The target is a DUF4817 domain-containing protein from Araneoidea, a superfamily of spiders, and the sequence used here may be a single domain of it. Its site is a largely helical surface, mixing hydrophobic and polar side chains and bordered by loops.

Target sequence: MANYTNAELADMLLAYGAADCSGPSAQRLYAERYPVRRTPSHNFFSRLHRRLAETGSFQRSAMNRERSPRTLDIERESATSGTGV

The starting design, a 65-residue minibinder: MSLVKKIIKRLYKVLGEERGTLLIRYIYRAAKRGGFKKFARLLRKVVKALAETYPELKEVLEEMR

Predicted complex (target, then binder):
């Protein structure tokens, strides 16, 4: 479970802007504002900004590589012979 | 006059003054003096992303075409 909620991602974006779009400063501000939350690496803030500016989405993993389509088809096949020895 | 000002007011209504102000600051700073065009483009992207959490913003997104 590596994903953050959209609410958390929005708060990270706000910290990035408050920190004058500096990843290290945004990390510090975010951790200070939300001490209980997981704080991502400083590189994550600029990557999030870039993803949002390019795609209009907080979601990050969907475009990483070719992640899903092949795997879904393969799981169908596996279900038929799981008990054989 | 300003679809952008109308959208900004709606963002404040949905997010509250504190988060709305921080959001506008983000957009302004991230546009990096790219002018109104870059500001408006980033504003649209932000609205699109937030509409997944705040359904009221879906109407705003459609008005920004």

The binder meets the site with its second and third helices. All structures and changes in binding described here are computed, with none measured. Each variant is compared with the parent, meaning the best design up to that point.

Problem: What do R19M in helix 2 and K48A in helix 3 do?

Solution: Computed binding goes down sharply, and the parent stays. The binder's Arg19 forms a salt bridge with target Asp11 and rests on Leu14, while its Lys48 hydrogen-bonds to the backbone of target Thr55. Neither new side chain can make those polar interactions, which may be why the variant has no reliable placement.

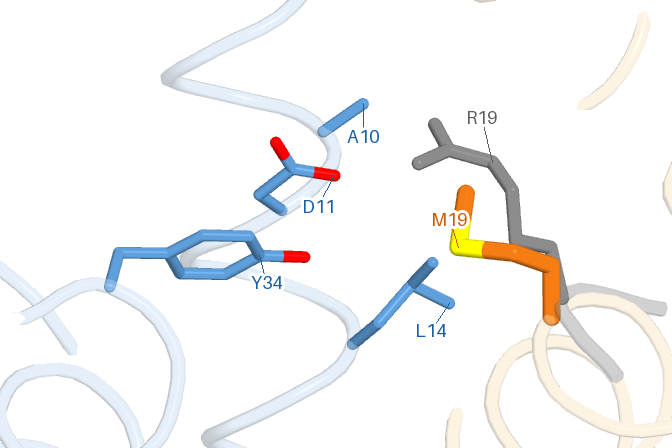
R19M beside target Asp11 and Leu14, with the old side chain in gray, the new one in orange and the target's residues in blue. Dashes in these pictures mark polar contacts in a single prediction; a bond that most other predictions lack is treated as absent in the text.

Problem: How does helix 2 respond to Y26F with R29M?

Solution: The pair is predicted to diminish binding greatly and is dropped. Binder Tyr26 lies among target Leu13, Tyr16, Gly17 and Leu52 and hydrogen-bonds to His49, while binder Arg29 bonds to the target backbone at Gly17 and Ala18. The variant's position is uncertain, plausibly because both substitutions remove hydrogen-bonding groups.

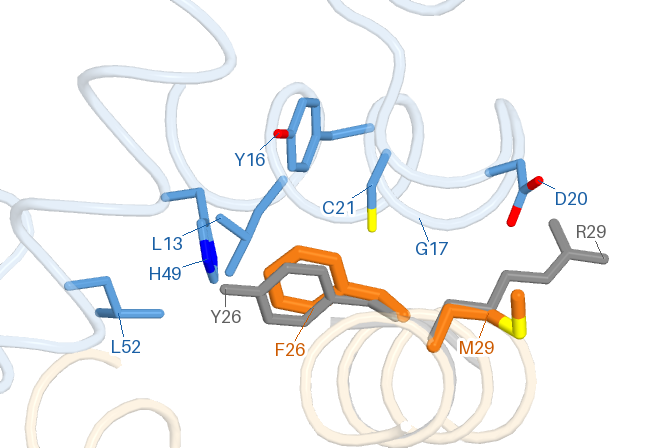
Y26F and R29M overlaid on the parent's pose, near target Tyr16, Gly17 and His49.

Problem: What happens with V46A and A49L in helix 3?

Solution: Predicted affinity decreases steeply, no convincing complex forms, and the parent stands. Binder Val46 only grazes target Leu52, but binder Ala49 sits against target Ser57 and Phe58, its backbone hydrogen-bonded to that of Gly56. So close an approach probably leaves little room for leucine.

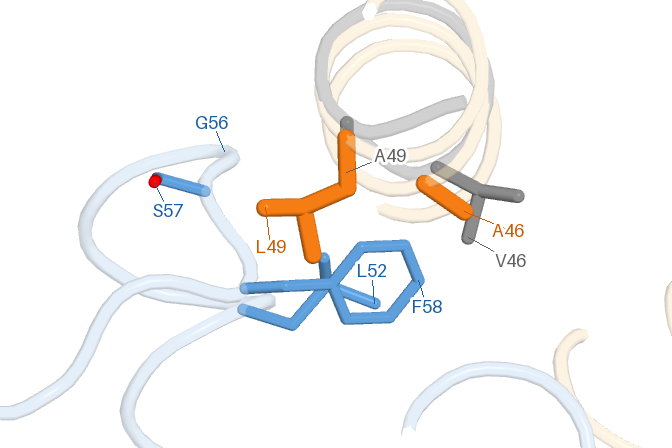
A49L and V46A on the parent's pose, with target Leu52, Gly56, Ser57 and Phe58.

Problem: What comes of L23A with K48Q?

Solution: Computed binding is essentially unchanged, so the parent is retained. Ala23 in helix 2 gives up most of leucine's contact with target Leu14, and Gln48 stays against target Gly56 without the bond to Thr55. Elsewhere some packing is lost, while binder Thr53 gains contacts with target Asn6 and Ala7. The lost interactions seem either minor or compensated.

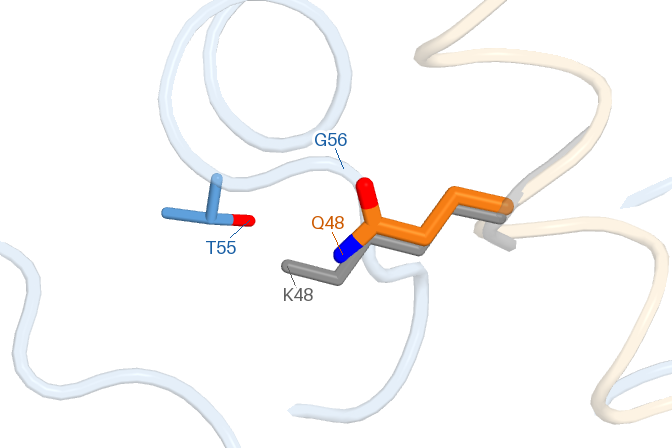
K48Q near target Thr55 and Gly56, with the parent overlaid on the new pose.

Problem: What is the effect of K45L and K48L in helix 3?

Solution: They are expected to reduce affinity greatly and are discarded. Leu45 keeps lysine's contact with target Gly56 but loses Ala53, and Leu48 finds no lasting partner. Binder Ala49 also loses its backbone bond to Gly56, suggesting that leucines suit this stretch of target backbone less well than long, polar-tipped lysines.

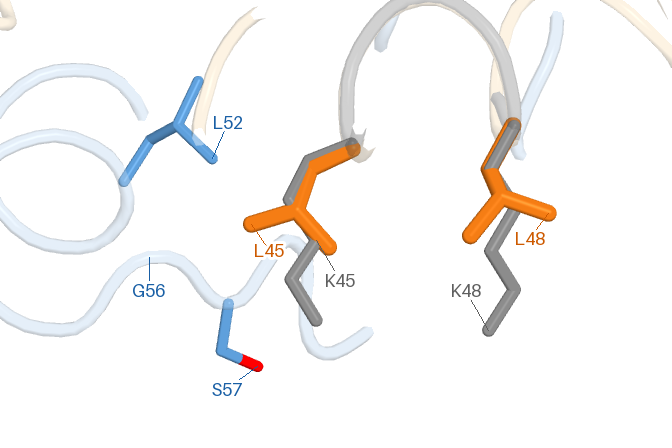
K45L and K48L near target Leu52, Gly56 and Ser57, with the parent overlaid on the new pose.

Problem: How do L42V and K45R fare in the same helix?

Solution: Computed binding goes down, and the parent remains. Arg45 hydrogen-bonds to the backbone of target Ala53, but the shorter Val42 no longer reaches that residue. Binder Arg29 and Lys48 lose their bonds to target Ala18 and Thr55, respectively. Some new packing appears, though apparently too little to offset the losses.

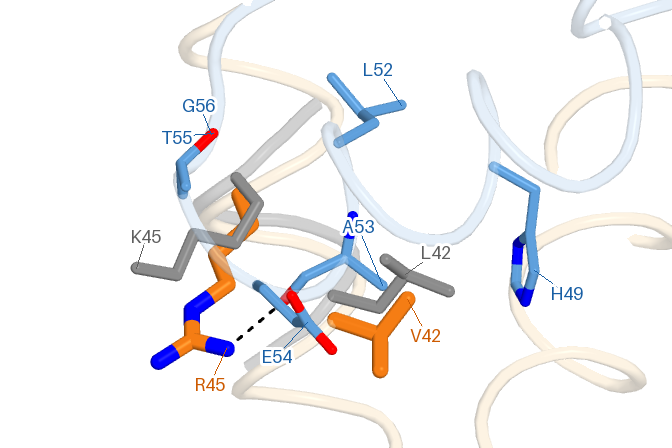
K45R and L42V beside target Ala53, Glu54 and Gly56.

Problem: What about L23E with K45S?

Solution: Predicted affinity decreases sharply, and the variant, lacking a dependable pose, is set aside. Glutamate brings a charge to where binder Leu23 meets the hydrophobic target Leu14, and serine is probably too short to replace lysine against target Ala53 and Gly56. Either could be responsible.

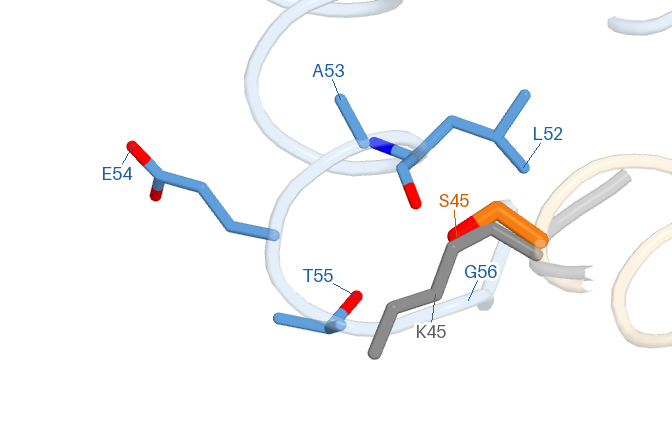
K45S on the parent's pose, facing target Ala53, Glu54 and Gly56.

Problem: What follows from A30L in helix 2 together with K45I?

Solution: This variant is predicted to diminish binding severely and is not kept. Binder Ala30 only brushes target Cys21 and His49, and with no trustworthy pose, it is unclear whether leucine fits there. Exchanging flexible Lys45 for a branched hydrophobe could also account for the drop.

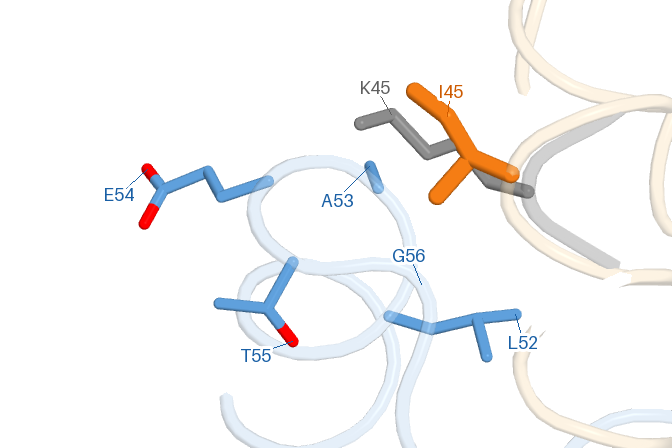
K45I on the parent's pose, near target Leu52, Ala53 and Gly56.

Problem: Where do A30I and A49N lead?

Solution: Computed binding goes far down, leaving the parent in place. No clear binding mode emerges. Asparagine, like leucine before it, may crowd the spot where binder Ala49 meets the target's Gly56 loop, although Ile30 could contribute too.

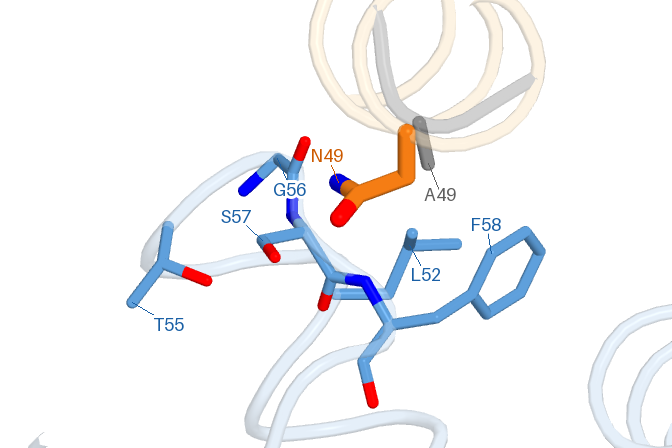
A49N on the parent's pose, against target Gly56, Ser57 and Phe58.

Problem: What do A30R in helix 2 and T53V in helix 3 do?

Solution: They are predicted to boost binding, and this variant becomes the parent. Arg30 reaches where alanine could not, hydrogen-bonding to target Tyr16 and His49 and lying against Cys21. Val53 nestles against target Asn6, Ala7 and Phe58, whereas threonine only skimmed Asn6. Both substitutions plausibly help, one through polar bonds and the other through packing. The gain comes even though binder Arg19 loses its salt bridge to target Asp11.

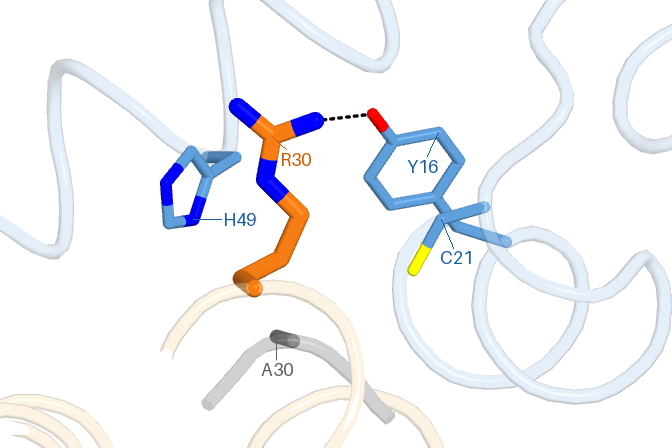
A30R with target Tyr16, Cys21 and His49.

Problem: How does this parent take V46I and A49V?

Solution: Predicted affinity decreases greatly, and neither substitution is adopted. Binder Val46 has only a glancing contact with target Leu13, while Ala49 hugs the target's Gly56 loop. The variant cannot be placed with confidence, hinting that even valine is too large at position 49.

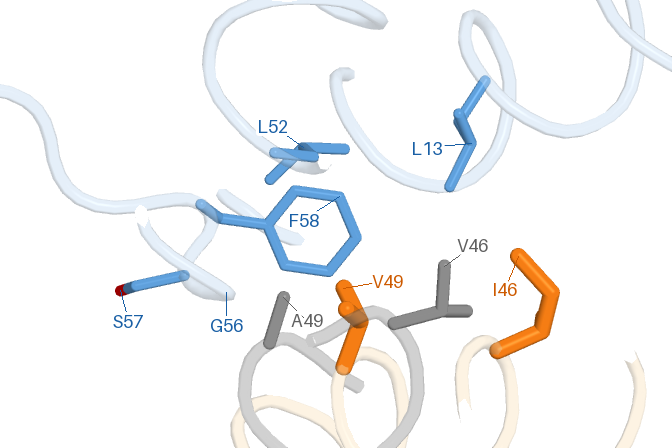
A49V and V46I near target Leu13, Gly56 and Phe58.

Problem: What happens with R29N and V53Y?

Solution: The pair is expected to reduce affinity sharply and is dropped. In the parent, Arg29 now forms a salt bridge with target Asp20 and leans on Cys21. Asparagine is shorter and neutral, and tyrosine may overfill valine's place beside target Asn6, Ala7 and Phe58, but there is no reliable complex to confirm either idea.

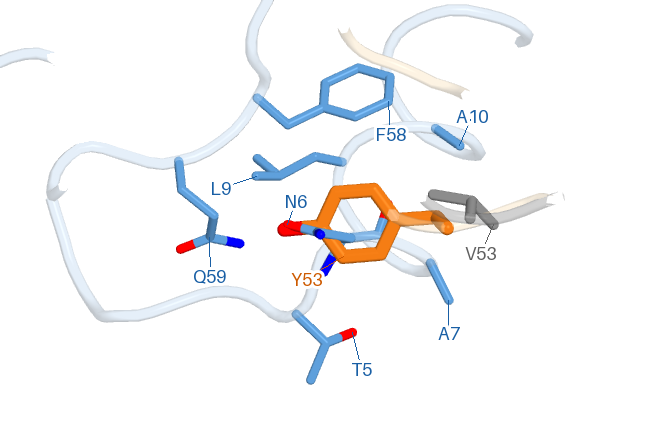
V53Y on the parent's pose, among target Asn6, Ala7, Ala10 and Phe58.

Problem: What results from V46S with R65N, at the binder's C-terminus?

Solution: Computed binding goes up, and both substitutions are carried forward. Ser46 grazes target Leu52 instead of Leu13, and position 65 has no persistent target contact before or after. Binder Lys45 gains packing against target Leu52, as does Val53 against Ala10, while binder Leu23 loses Leu13 and Leu14. These contacts do not clearly explain the gain.

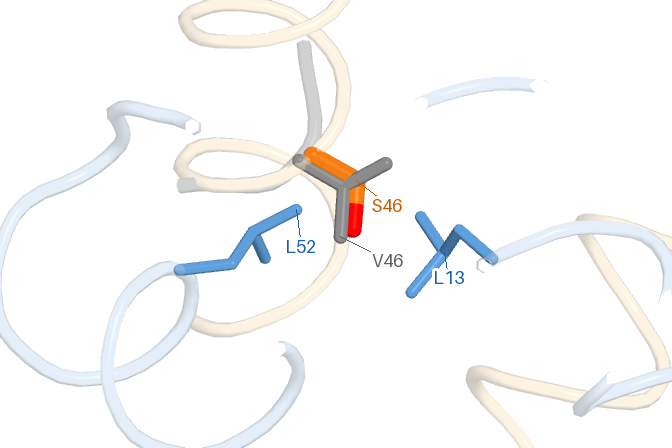
V46S near target Leu13 and Leu52.

Problem: How do Y26R and R29N fare?

Solution: Predicted affinity decreases steeply, so the parent stays. Arginine can donate hydrogen bonds but probably cannot mimic the ring of binder Tyr26 against target Leu13, Tyr16 and His49. Asn29 may also fall short of target Asp20 and Cys21. The variant finds no well-defined position.

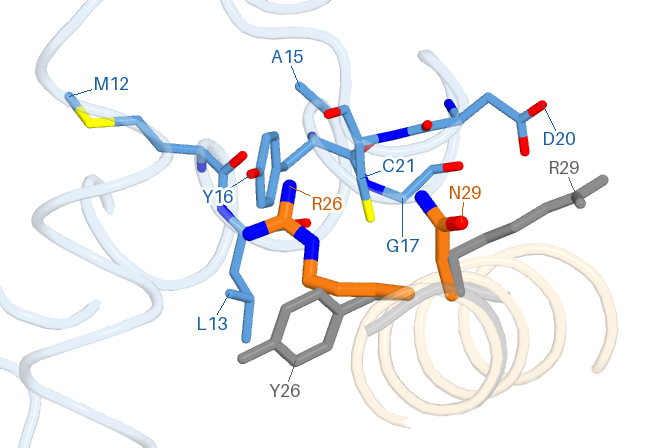
Y26R and R29N on the parent's pose, near target Leu13, Tyr16, Asp20 and Cys21.

Problem: And Y26M with K45F?

Solution: This combination is predicted to diminish binding greatly and is discarded. Methionine lacks both the ring and the hydroxyl that Tyr26 presents to target His49, while phenylalanine puts a rigid ring where lysine runs along target Leu52, Ala53 and Gly56. Either might explain the absence of a credible pose.

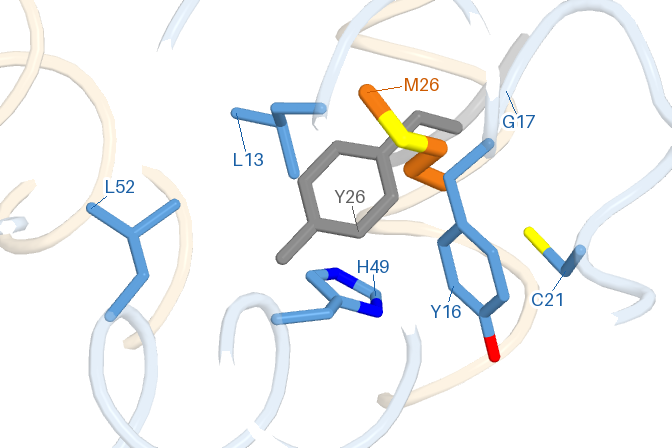
Y26M among target Leu13, Tyr16 and His49.

Problem: What is the effect of L22A and R29Q in helix 2?

Solution: They are expected to enhance affinity, making this variant the parent. Ala22 keeps leucine's contacts with target Leu14 and Ala18, and Gln29 still lies against target Asp20 and Cys21 without the salt bridge. Binder Arg25 and Lys45 lose packing against target Gly17 and Leu52, respectively. Smaller side chains may let the helix settle more comfortably, but no new contact accounts for the result.

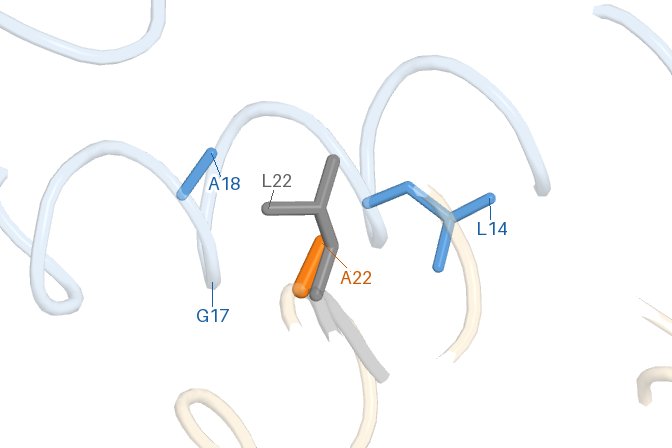
L22A beside target Leu14, Gly17 and Ala18.

Problem: What comes of Y26G in helix 2 with L50A in helix 3?

Solution: Computed binding goes down sharply, the pose is uncertain, and the parent is kept. Glycine removes the side chain that meets target Leu13, Tyr16 and His49, and it tends to destabilize helices. Alanine likely leaves a gap where binder Leu50 covers target Ala10 and Phe58.

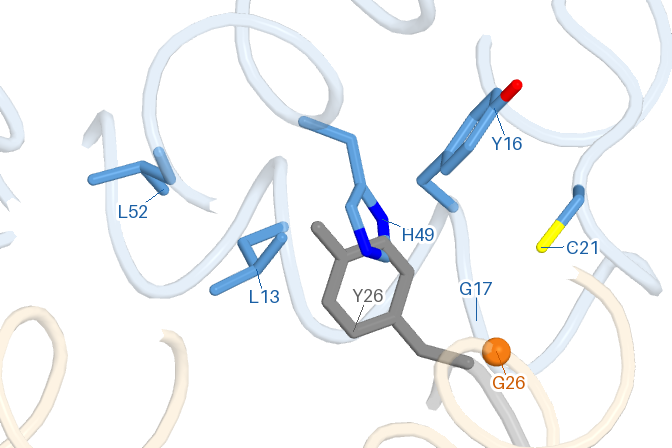
Y26G with target Leu13, Tyr16 and His49.

The best design overall carries L22A, R29Q, A30R, V46S, T53V and R65N. It is predicted to bind far better than the starting design, and its interface is modelled with confidence.

Final sequence: MSLVKKIIKRLYKVLGEERGTALIRYIYQRAKRGGFKKFARLLRKSVKALAEVYPELKEVLEEMN

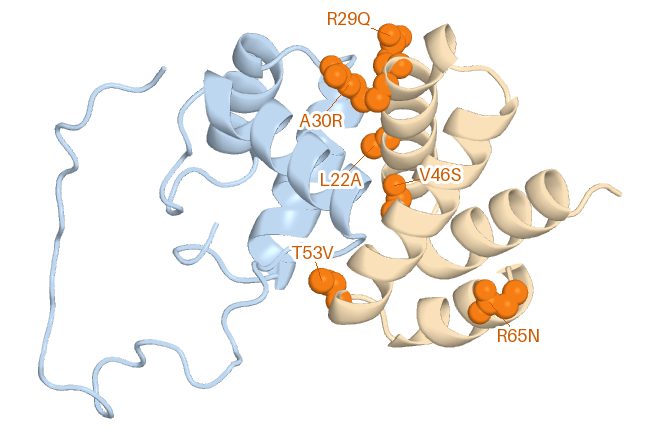
The whole final complex, with the target in pale blue, the binder in pale orange and side chains that differ from the start as orange spheres.

Since every substitution comes paired with another, the preferences of individual positions are inferences. On binder helix 2, the predictions favor tyrosine at 26 and a long hydrogen-bond donor, arginine, at 30, both engaging target Tyr16 and His49. Alanine suffices at 22 against target Leu14 and Ala18, and glutamine serves at 29, where a charge appears optional. In the final model, salt bridges instead join binder Glu18 to target Arg33 and binder Arg25 to target Asp20.

On helix 3, the predictions favor a tiny alanine at 49, allowing a backbone bond to target Gly56, and medium-sized hydrophobes nearby: Leu42 against target His49 and Ala53, Leu50 against Ala10 and Phe58, and Val53 against Asn6, Ala7 and Ala10. Lysine at 45 and a long polar side chain at 48 suit the target's Gly56 loop, and serine is accommodated at 46. The predictions argue against enlarging binder Ala49, replacing Tyr26 or Lys45, making position 48 hydrophobic, or putting a bulky ring at 53.